# A nanobody against a charged helical face of RidA

This site on the enamine deaminase RidA from Dielma fastidiosa poses a mixed chemical problem. Small alanines and larger hydrophobic side chains lie among acids and bases, so a binder must cover nonpolar surface without stranding charges where water cannot reach them. The structures and binding changes described here are computed, not observed in experiments.

Target: MLKIDRIDSSKGASRIVKYNGIAYFTGHSARPGFKTLKEQTAAVLARYDELFAQHGLKKENIIVMNAYLADIKMIDEFNEVYEAWIDGVYAPAGVAVEAKPMGENNLLELQFNVAYDESEEA

Starting nanobody: EVQLVESGGGLVQAGGSLRLFCAASGFTFSLNSMAWLRQAPGKRREWVALISVSGWKAYADSVKDRFTISRDNAKNTVSLQMNSLKPEDTAIYFCARSDDDDDWLWGQGTQVTVSS

Co-folded model of the target and the binder:
Amino acid sequence: MLKIDRIDSSKGASRIVKYNGIAYFTGHSARPGFKTLKEQTAAVLARYDELFAQHGLKKENIIVMNAYLADIKMIDEFNEVYEAWIDGVYAPAGVAVEAKPMGENNLLELQFNVAYDESEEA
Amino acid sequence: EVQLVESGGGLVQAGGSLRLFCAASGFTFSLNSMAWLRQAPGKRREWVALISVSGWKAYADSVKDRFTISRDNAKNTVSLQMNSLKPEDTAIYFCARSDDDDDWLWGQGTQVTVSS
Repeated sequence: MLKIDRIDSSKGASRIVKYNGIAYFTGHSARPGFKTLKEQTAAVLARYDELFAQHGLKKENIIVMNAYLADIKMIDEFNEVYEAWIDGVYAPAGVAVEAKPMGENNLLELQFNVAYDESEEA
Repeated sequence: EVQLVESGGGLVQAGGSLRLFCAASGFTFSLNSMAWLRQAPGKRREWVALISVSGWKAYADSVKDRFTISRDNAKNTVSLQMNSLKPEDTAIYFCARSDDDDDWLWGQGTQVTVSS
């Protein structure tokens, strides 16, 4: 039987699914009240810092980043904030594409996969 | 119960400085990102600054380089240093945290008035 940890599950999704040393996050968009892409990027990245701390995950262990931008021409604004947040030592495999995020005013949805050490799990 | 109590507001001349404080209780402060929001009369509440659990900071473009957010996890406090204040910074300032449902929880606010 596979050991799959499903964290903060709702009807159609889990916020985090852990299997075989990788934590798979659901995509996240910014909370209401953030207007620009830079502001929404900062809000989402701060949310991931919370989730990493709450679940014993480390930013340095991000292995995949998927970014979905409402307007791909804005990629440099996303990169300005993202590159300041990630310090280059942690550069994951990644893709950024144009897609309409769910939610009326969302300019970004961001998803990470994060490695973790199974031997440190109880 | 979660409580966020803002202080340090007041009347200041344009070009002046103020420091706002927020005392937090009722939750694990060190595991929550914290933010400052503001609301001017007749306008929507807007984001000003945030500080993540790791100490990473981000600012609205309108306040960048003038405002500095900081936190003290030992005292459960967030502060906002506001320099080079402008009349358009006049607002009620709210300390805020996120909850698990991606909503904001905020305090009662503290008034900042910048006269020209």

Numbering runs sequentially along each chain rather than following an antibody scheme. Every change is in the binder, and each round builds on the incumbent, the best design so far.

## The binder's loops across the target helix

In round 1, the model says p.Ser33Asn + p.Val53His greatly weakens the interface. In the incumbent, binder Ser33 in CDR1 hydrogen-bonds to target Glu50 and the backbone of Ala46, while binder Val53 in CDR2 rests against target Asp49 and Glu50. Both replacements are larger and may crowd the helix, but the variant has no reliable pose to inspect.

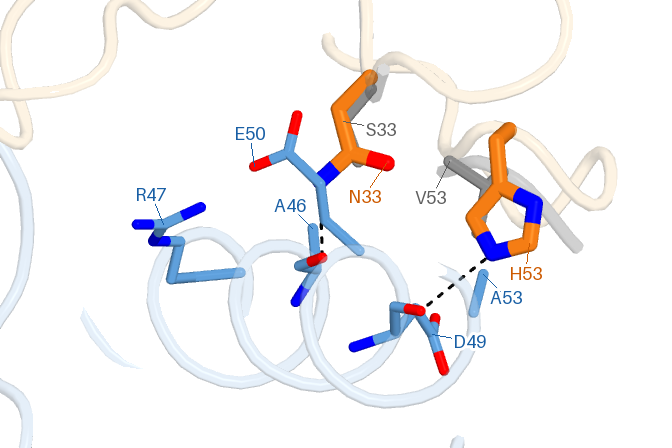
p.Ser33Asn + p.Val53His near target Ala46, Asp49 and Glu50, with old side chains gray, new ones orange and target residues blue. Only one of the repeated predictions is pictured each time, with dashes for its possible hydrogen bonds; some don't hold up in repeat predictions, and the text doesn't count them.

Once p.Leu50Ala + p.Ser98Gln is introduced in round 2, the predicted interaction weakens sharply. Binder Leu50 in CDR2 covers target Ala46, and binder Ser98 in CDR3 hydrogen-bonds to target Arg31 and Glu50. Alanine could leave a gap and glutamine could overshoot those partners, though the model cannot place this variant with confidence.

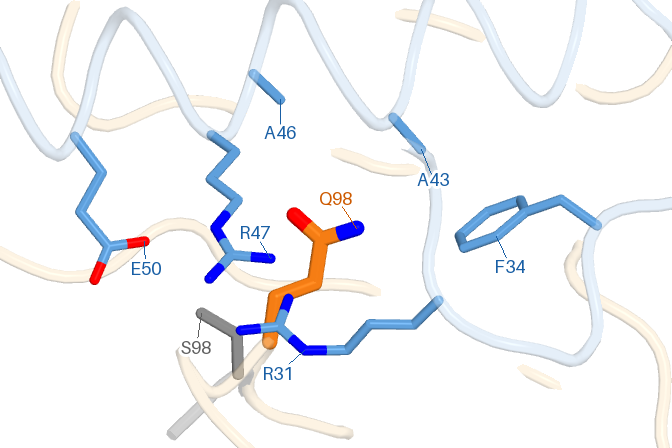
p.Ser98Gln beside target Arg31, Arg47 and Glu50.

Round 3's p.Trp56Tyr + p.Trp104Val is predicted to be unfavorable for binding. Binder Trp56 in CDR2 lies against target Ala42, Leu45, Val81 and Trp85, whereas tyrosine retains only Ala42 and Trp85. In CDR3, valine gives up Trp104's packing on target Phe34 and its hydrogen bond to the Pro32 backbone. The lost aromatic coverage probably outweighs a new salt bridge from binder Asp99 to target Arg47.

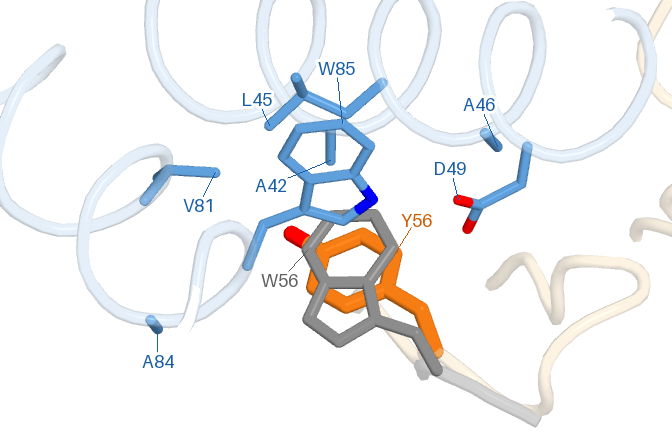
p.Trp56Tyr among target Ala42, Leu45, Val81 and Trp85.

Round 4 sets p.Val53Lys + p.Trp56Val against the incumbent, and the incumbent holds a large predicted advantage. Lysine might seem a natural partner for target Asp49 and Glu50, which binder Val53 touches, but no convincing complex emerges. Any benefit could be masked by trading the broad Trp56 ring for a small valine.

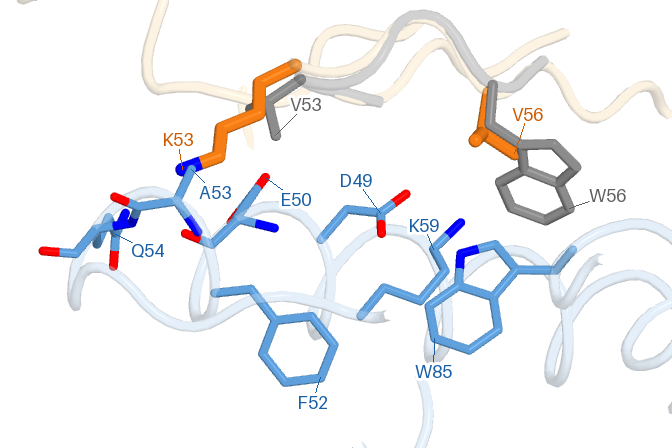
p.Trp56Val + p.Val53Lys laid onto the earlier design's pose, near target Asp49, Glu50 and Trp85.

## The CDR2 strand and the acidic stretch of CDR3

Were the binder to take on p.Leu50Phe + p.Asp100Pro, as in round 5, the expected result would be a loss of binding. Phenylalanine leaves target Ala46 for Phe34, Ala42 and Ala43, and proline settles against target Arg47, which the aspartate only grazed. Meanwhile, binder Leu31 comes off target Ala53, and binder Ser98 stops packing on target Arg31. The new contacts may come at the expense of the overall fit.

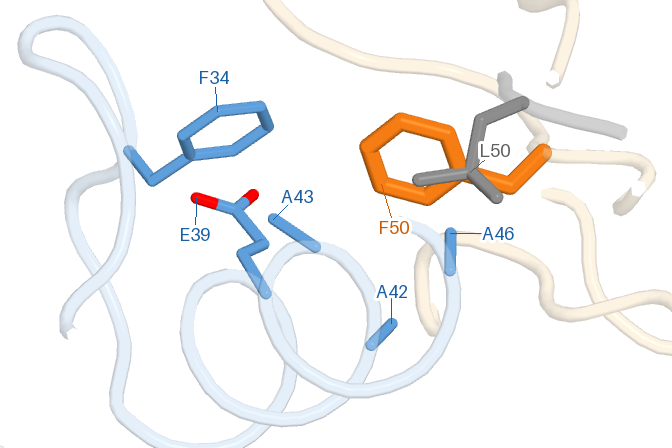
p.Leu50Phe near target Phe34, Ala42, Ala43 and Ala46.

For round 6, the model has p.Ser52Asp + p.Asp100Glu severely weakening the interface, with no dependable pose. Binder Ser52 in CDR2 sits against target Ala46 and hydrogen-bonds to Asp49, so an aspartate there would face another carboxylate. That repulsion seems likelier to matter than lengthening the loosely engaged Asp100.

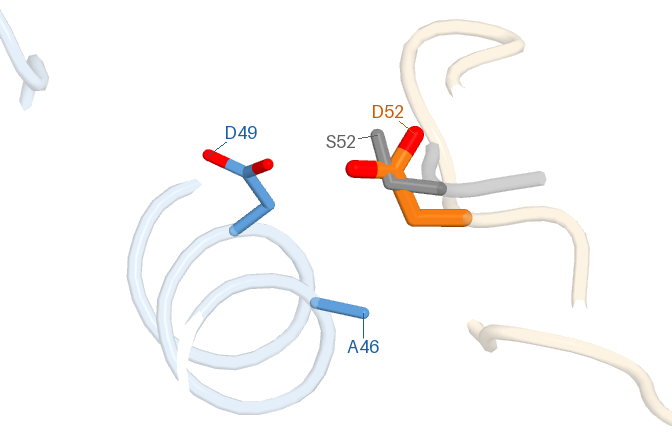
p.Ser52Asp beside target Ala46 and Asp49.

With p.Leu50Asn + p.Trp56Val in place in round 7, the computed interaction falls away steeply. Asparagine puts a polar amide where leucine covered target Ala46, and valine is probably too short to span the tryptophan's hydrophobic patch. As in round 4, a design with Val56 finds no secure pose, although neither round tests it alone.

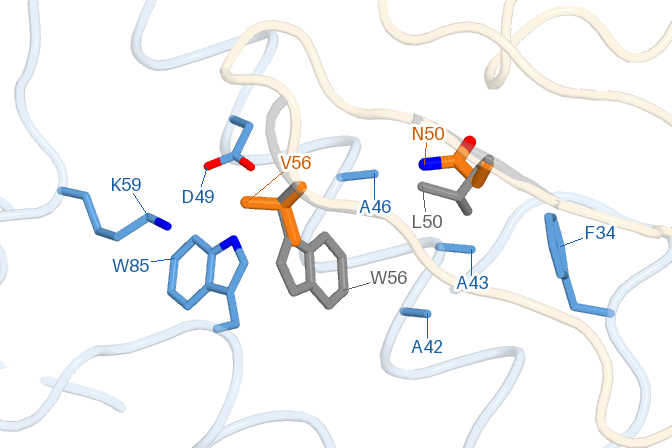
p.Trp56Val + p.Leu50Asn laid onto the earlier design's pose, near target Ala42, Ala46 and Trp85.

The pair in round 8, p.Val53Phe + p.Asp102Glu, is predicted to be strongly unfavorable. A phenyl ring may not fit where valine meets target Asp49 and Glu50, and glutamate lengthens a CDR3 side chain that lies against target Arg31. Without a trustworthy pose, the cause stays open.

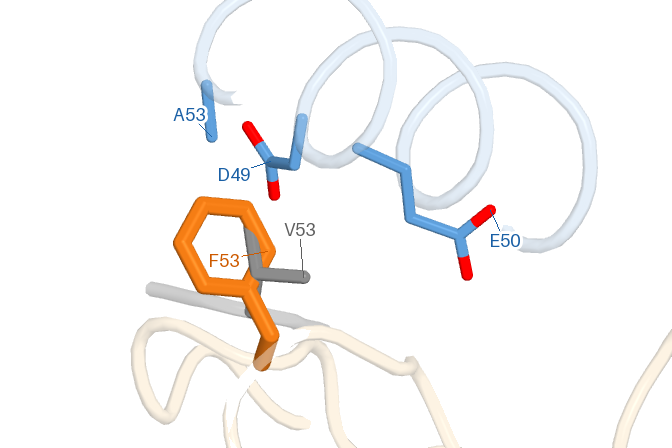
p.Val53Phe near target Asp49, Glu50 and Ala53.

## CDR1 and CDR3 at the rim

Round 9 pits p.Leu31Phe + p.Asp101Gly against the incumbent, and the predicted advantage goes to the variant. Binder residue 31 in CDR1 loses its packing on target Ala53 and merely brushes Glu50. Gly101 just reaches target Arg31, where the aspartate had no steady partner, and framework Trp47 of the binder gains target Ala42. These contacts explain little, though shedding an unpaired charge or freeing the loop might help. The variant becomes the incumbent.

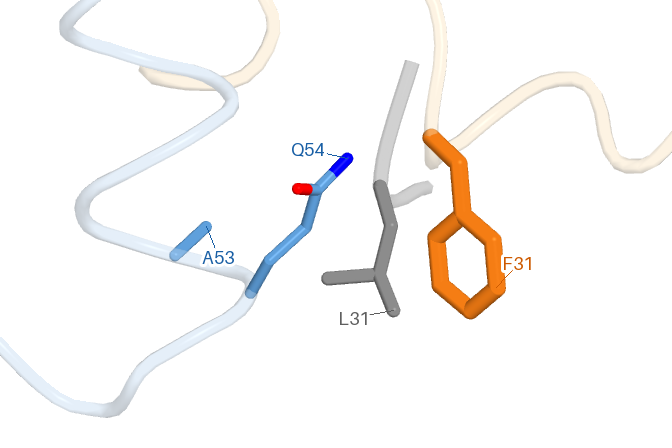
p.Leu31Phe near target Ala53 and Gln54.

Adding p.Asn32Ser + p.Asp99Thr in round 10 is expected to improve binding. Binder residue 32 only skims target Glu50 before and after, but Thr99 makes a backbone hydrogen bond with target Arg31, which Asp99 scarcely touched. Binder Phe31 now lies on target Ala53 and Gln54, although a salt bridge from binder Lys64 to target Glu80 is lost. A less acidic CDR3 may seat better near Glu50. Both changes are carried forward.

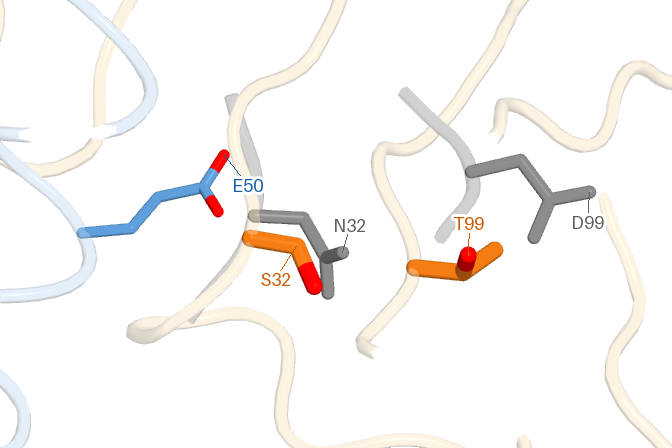
p.Asp99Thr + p.Asn32Ser with target Glu50.

## The polar contacts at target Asp49, Glu50 and Arg31

According to the model, p.Ser52Lys + p.Val53Leu weakens the interface drastically in round 11, leaving no credible pose. Lysine complements target Asp49 in charge, but it is far longer than the serine that bonds there, and leucine adds bulk next door. Space may matter more than charge at this turn of CDR2.

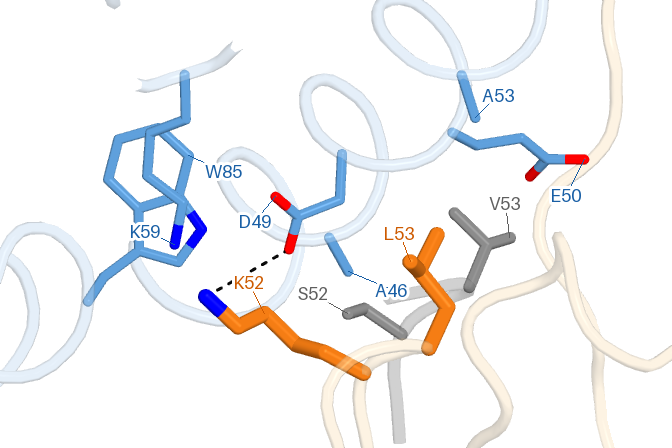
p.Ser52Lys + p.Val53Leu near target Ala46, Asp49 and Glu50.

Once round 12 brings in p.Ser52Thr + p.Asp102Glu, the modelled interaction is much weaker. Threonine preserves the serine's contacts with target Ala46 and Asp49. Binder Asp102, by now salt-bridged to target Arg47, gives way to a glutamate that pairs with Arg15 and makes a backbone hydrogen bond with Arg31. Binder Thr99 loses its own bond to that arginine, and Phe31 its packing. This rearrangement casts suspicion on Glu102, also present in round 8, without isolating it.

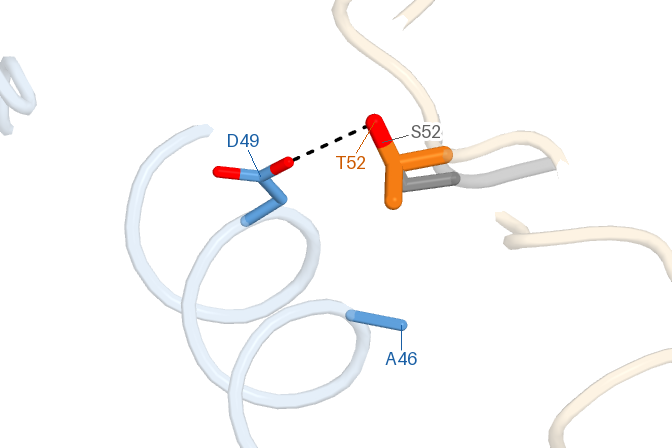
p.Ser52Thr beside target Ala46 and Asp49.

In round 13, p.Ser33Ile + p.Ser54Lys is computed to be unfavorable for binding. Isoleucine packs against target Ala46 and Glu50 but lacks Ser33's hydrogen bonds to the glutamate. In CDR2, lysine leans on target Asp49 without a salt bridge to replace Ser54's hydrogen bond. Added packing apparently does not repay the acids for their lost hydroxyl partners.

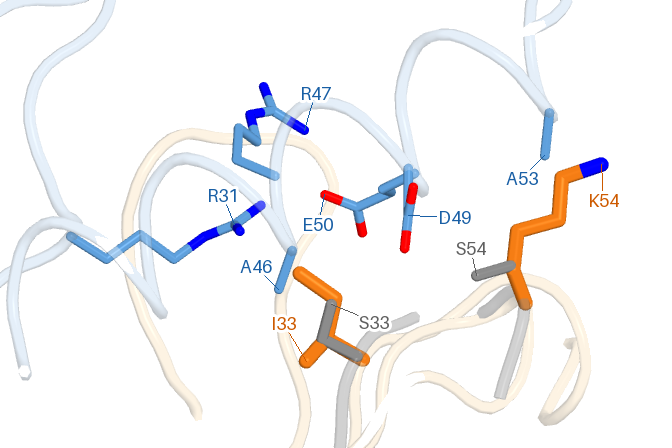
p.Ser33Ile + p.Ser54Lys near target Ala46, Asp49 and Glu50.

Round 14 compares p.Thr99Ile + p.Asp103Pro with the incumbent, which wins by a wide predicted margin. Binder Thr99 and Asp103 both make backbone hydrogen bonds with target Arg31, and neither replacement does. Binder Ser98 switches its bond from target Glu50 to Arg31, and Asp102 lets go of target Arg47. Proline, which restricts the backbone and has no amide hydrogen, may be reshaping CDR3.

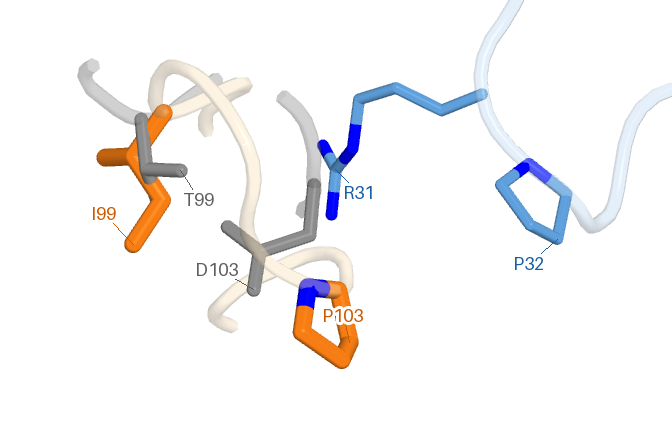
p.Thr99Ile + p.Asp103Pro near target Arg31 and Pro32.

## The flank at target Ala42 and Val81

If the binder takes on p.Phe31Ser + p.Ala58Tyr, as in round 15, the predicted result is better binding. Serine surrenders the phenylalanine's packing on target Ala53 and Gln54. In CDR2, however, Ala58 hardly reached target Ala42, whereas tyrosine lies against Lys38, Ala42 and Val81. Extending the aromatic cover beside binder Trp56 is the likelier source of the gain, and this variant becomes the incumbent.

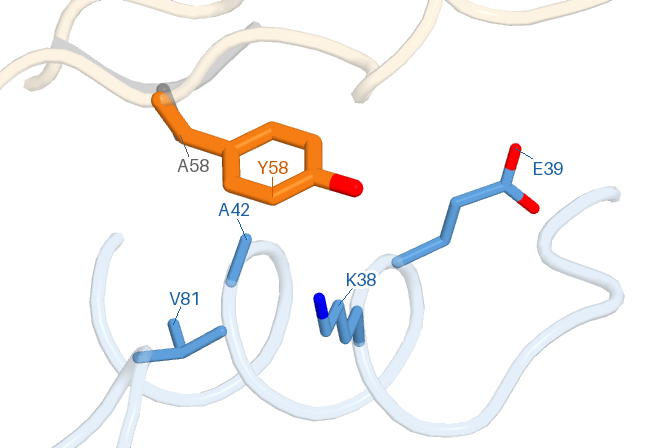
p.Ala58Tyr among target Lys38, Glu39, Ala42 and Val81.

In round 16, the model finds that p.Tyr58Arg + p.Thr99Tyr weakens the interface considerably. Arginine keeps target Ala42 and Val81 and forms a salt bridge with Glu80, but abandons Lys38. Binder Tyr99 retains the backbone hydrogen bond with target Arg31. The contacts do not account for so large a drop, and the incumbent stays.

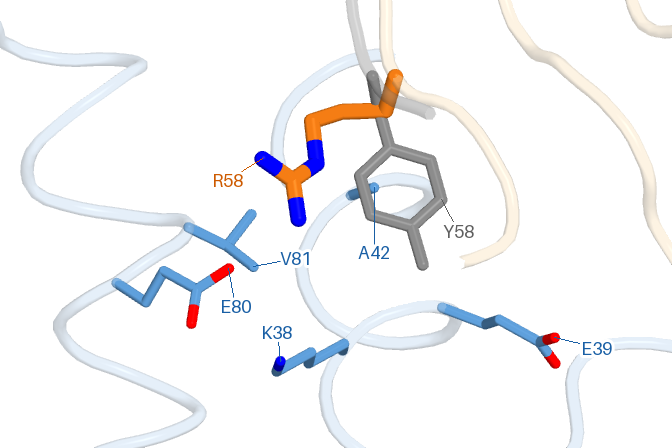
p.Tyr58Arg near target Lys38, Ala42, Glu80 and Val81.

## The interface as a whole

The best design comes from round 15 and carries p.Leu31Ser + p.Asn32Ser + p.Ala58Tyr + p.Asp99Thr + p.Asp101Gly. It has a confidently modelled interface and is predicted to bind far better than the starting nanobody.

Final nanobody: EVQLVESGGGLVQAGGSLRLFCAASGFTFSSSSMAWLRQAPGKRREWVALISVSGWKYYADSVKDRFTISRDNAKNTVSLQMNSLKPEDTAIYFCARSTDGDDWLWGQGTQVTVSS

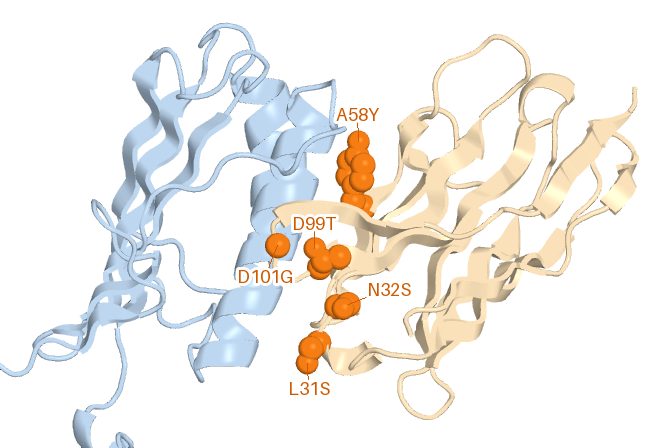
The final complex, with the target pale blue, the binder pale orange and side chains that differ from the start as orange spheres.

Because the changes come in pairs, preferences at single positions remain inferences. The predictions favor broad aromatics on the target's nonpolar patches: binder Trp56 over Ala42, Leu45, Val81 and Trp85, binder Tyr58 over Lys38, Ala42 and Val81, and binder Trp47 and Trp104 against Phe34. Binder Leu50 supplies a medium-sized aliphatic cover for target Ala46.

At target Asp49 and Glu50, they favor small hydroxyl side chains, namely binder Ser33, Ser52, Ser54 and Ser98, with a compact Val53 alongside. In CDR3, they favor keeping the backbone bond from Thr99 to target Arg31 and the salt bridge from Asp102 to target Arg47, with uncharged residues at 99 and 101. Binder position 31 seems not to need a hydrophobic side chain.

The predictions argue against shrinking the tryptophans, adding bulk or charge at binder positions 52 to 54, lengthening Asp102 and putting proline at 100 or 103. On this surface, a new salt bridge alone is no reason to expect tighter binding.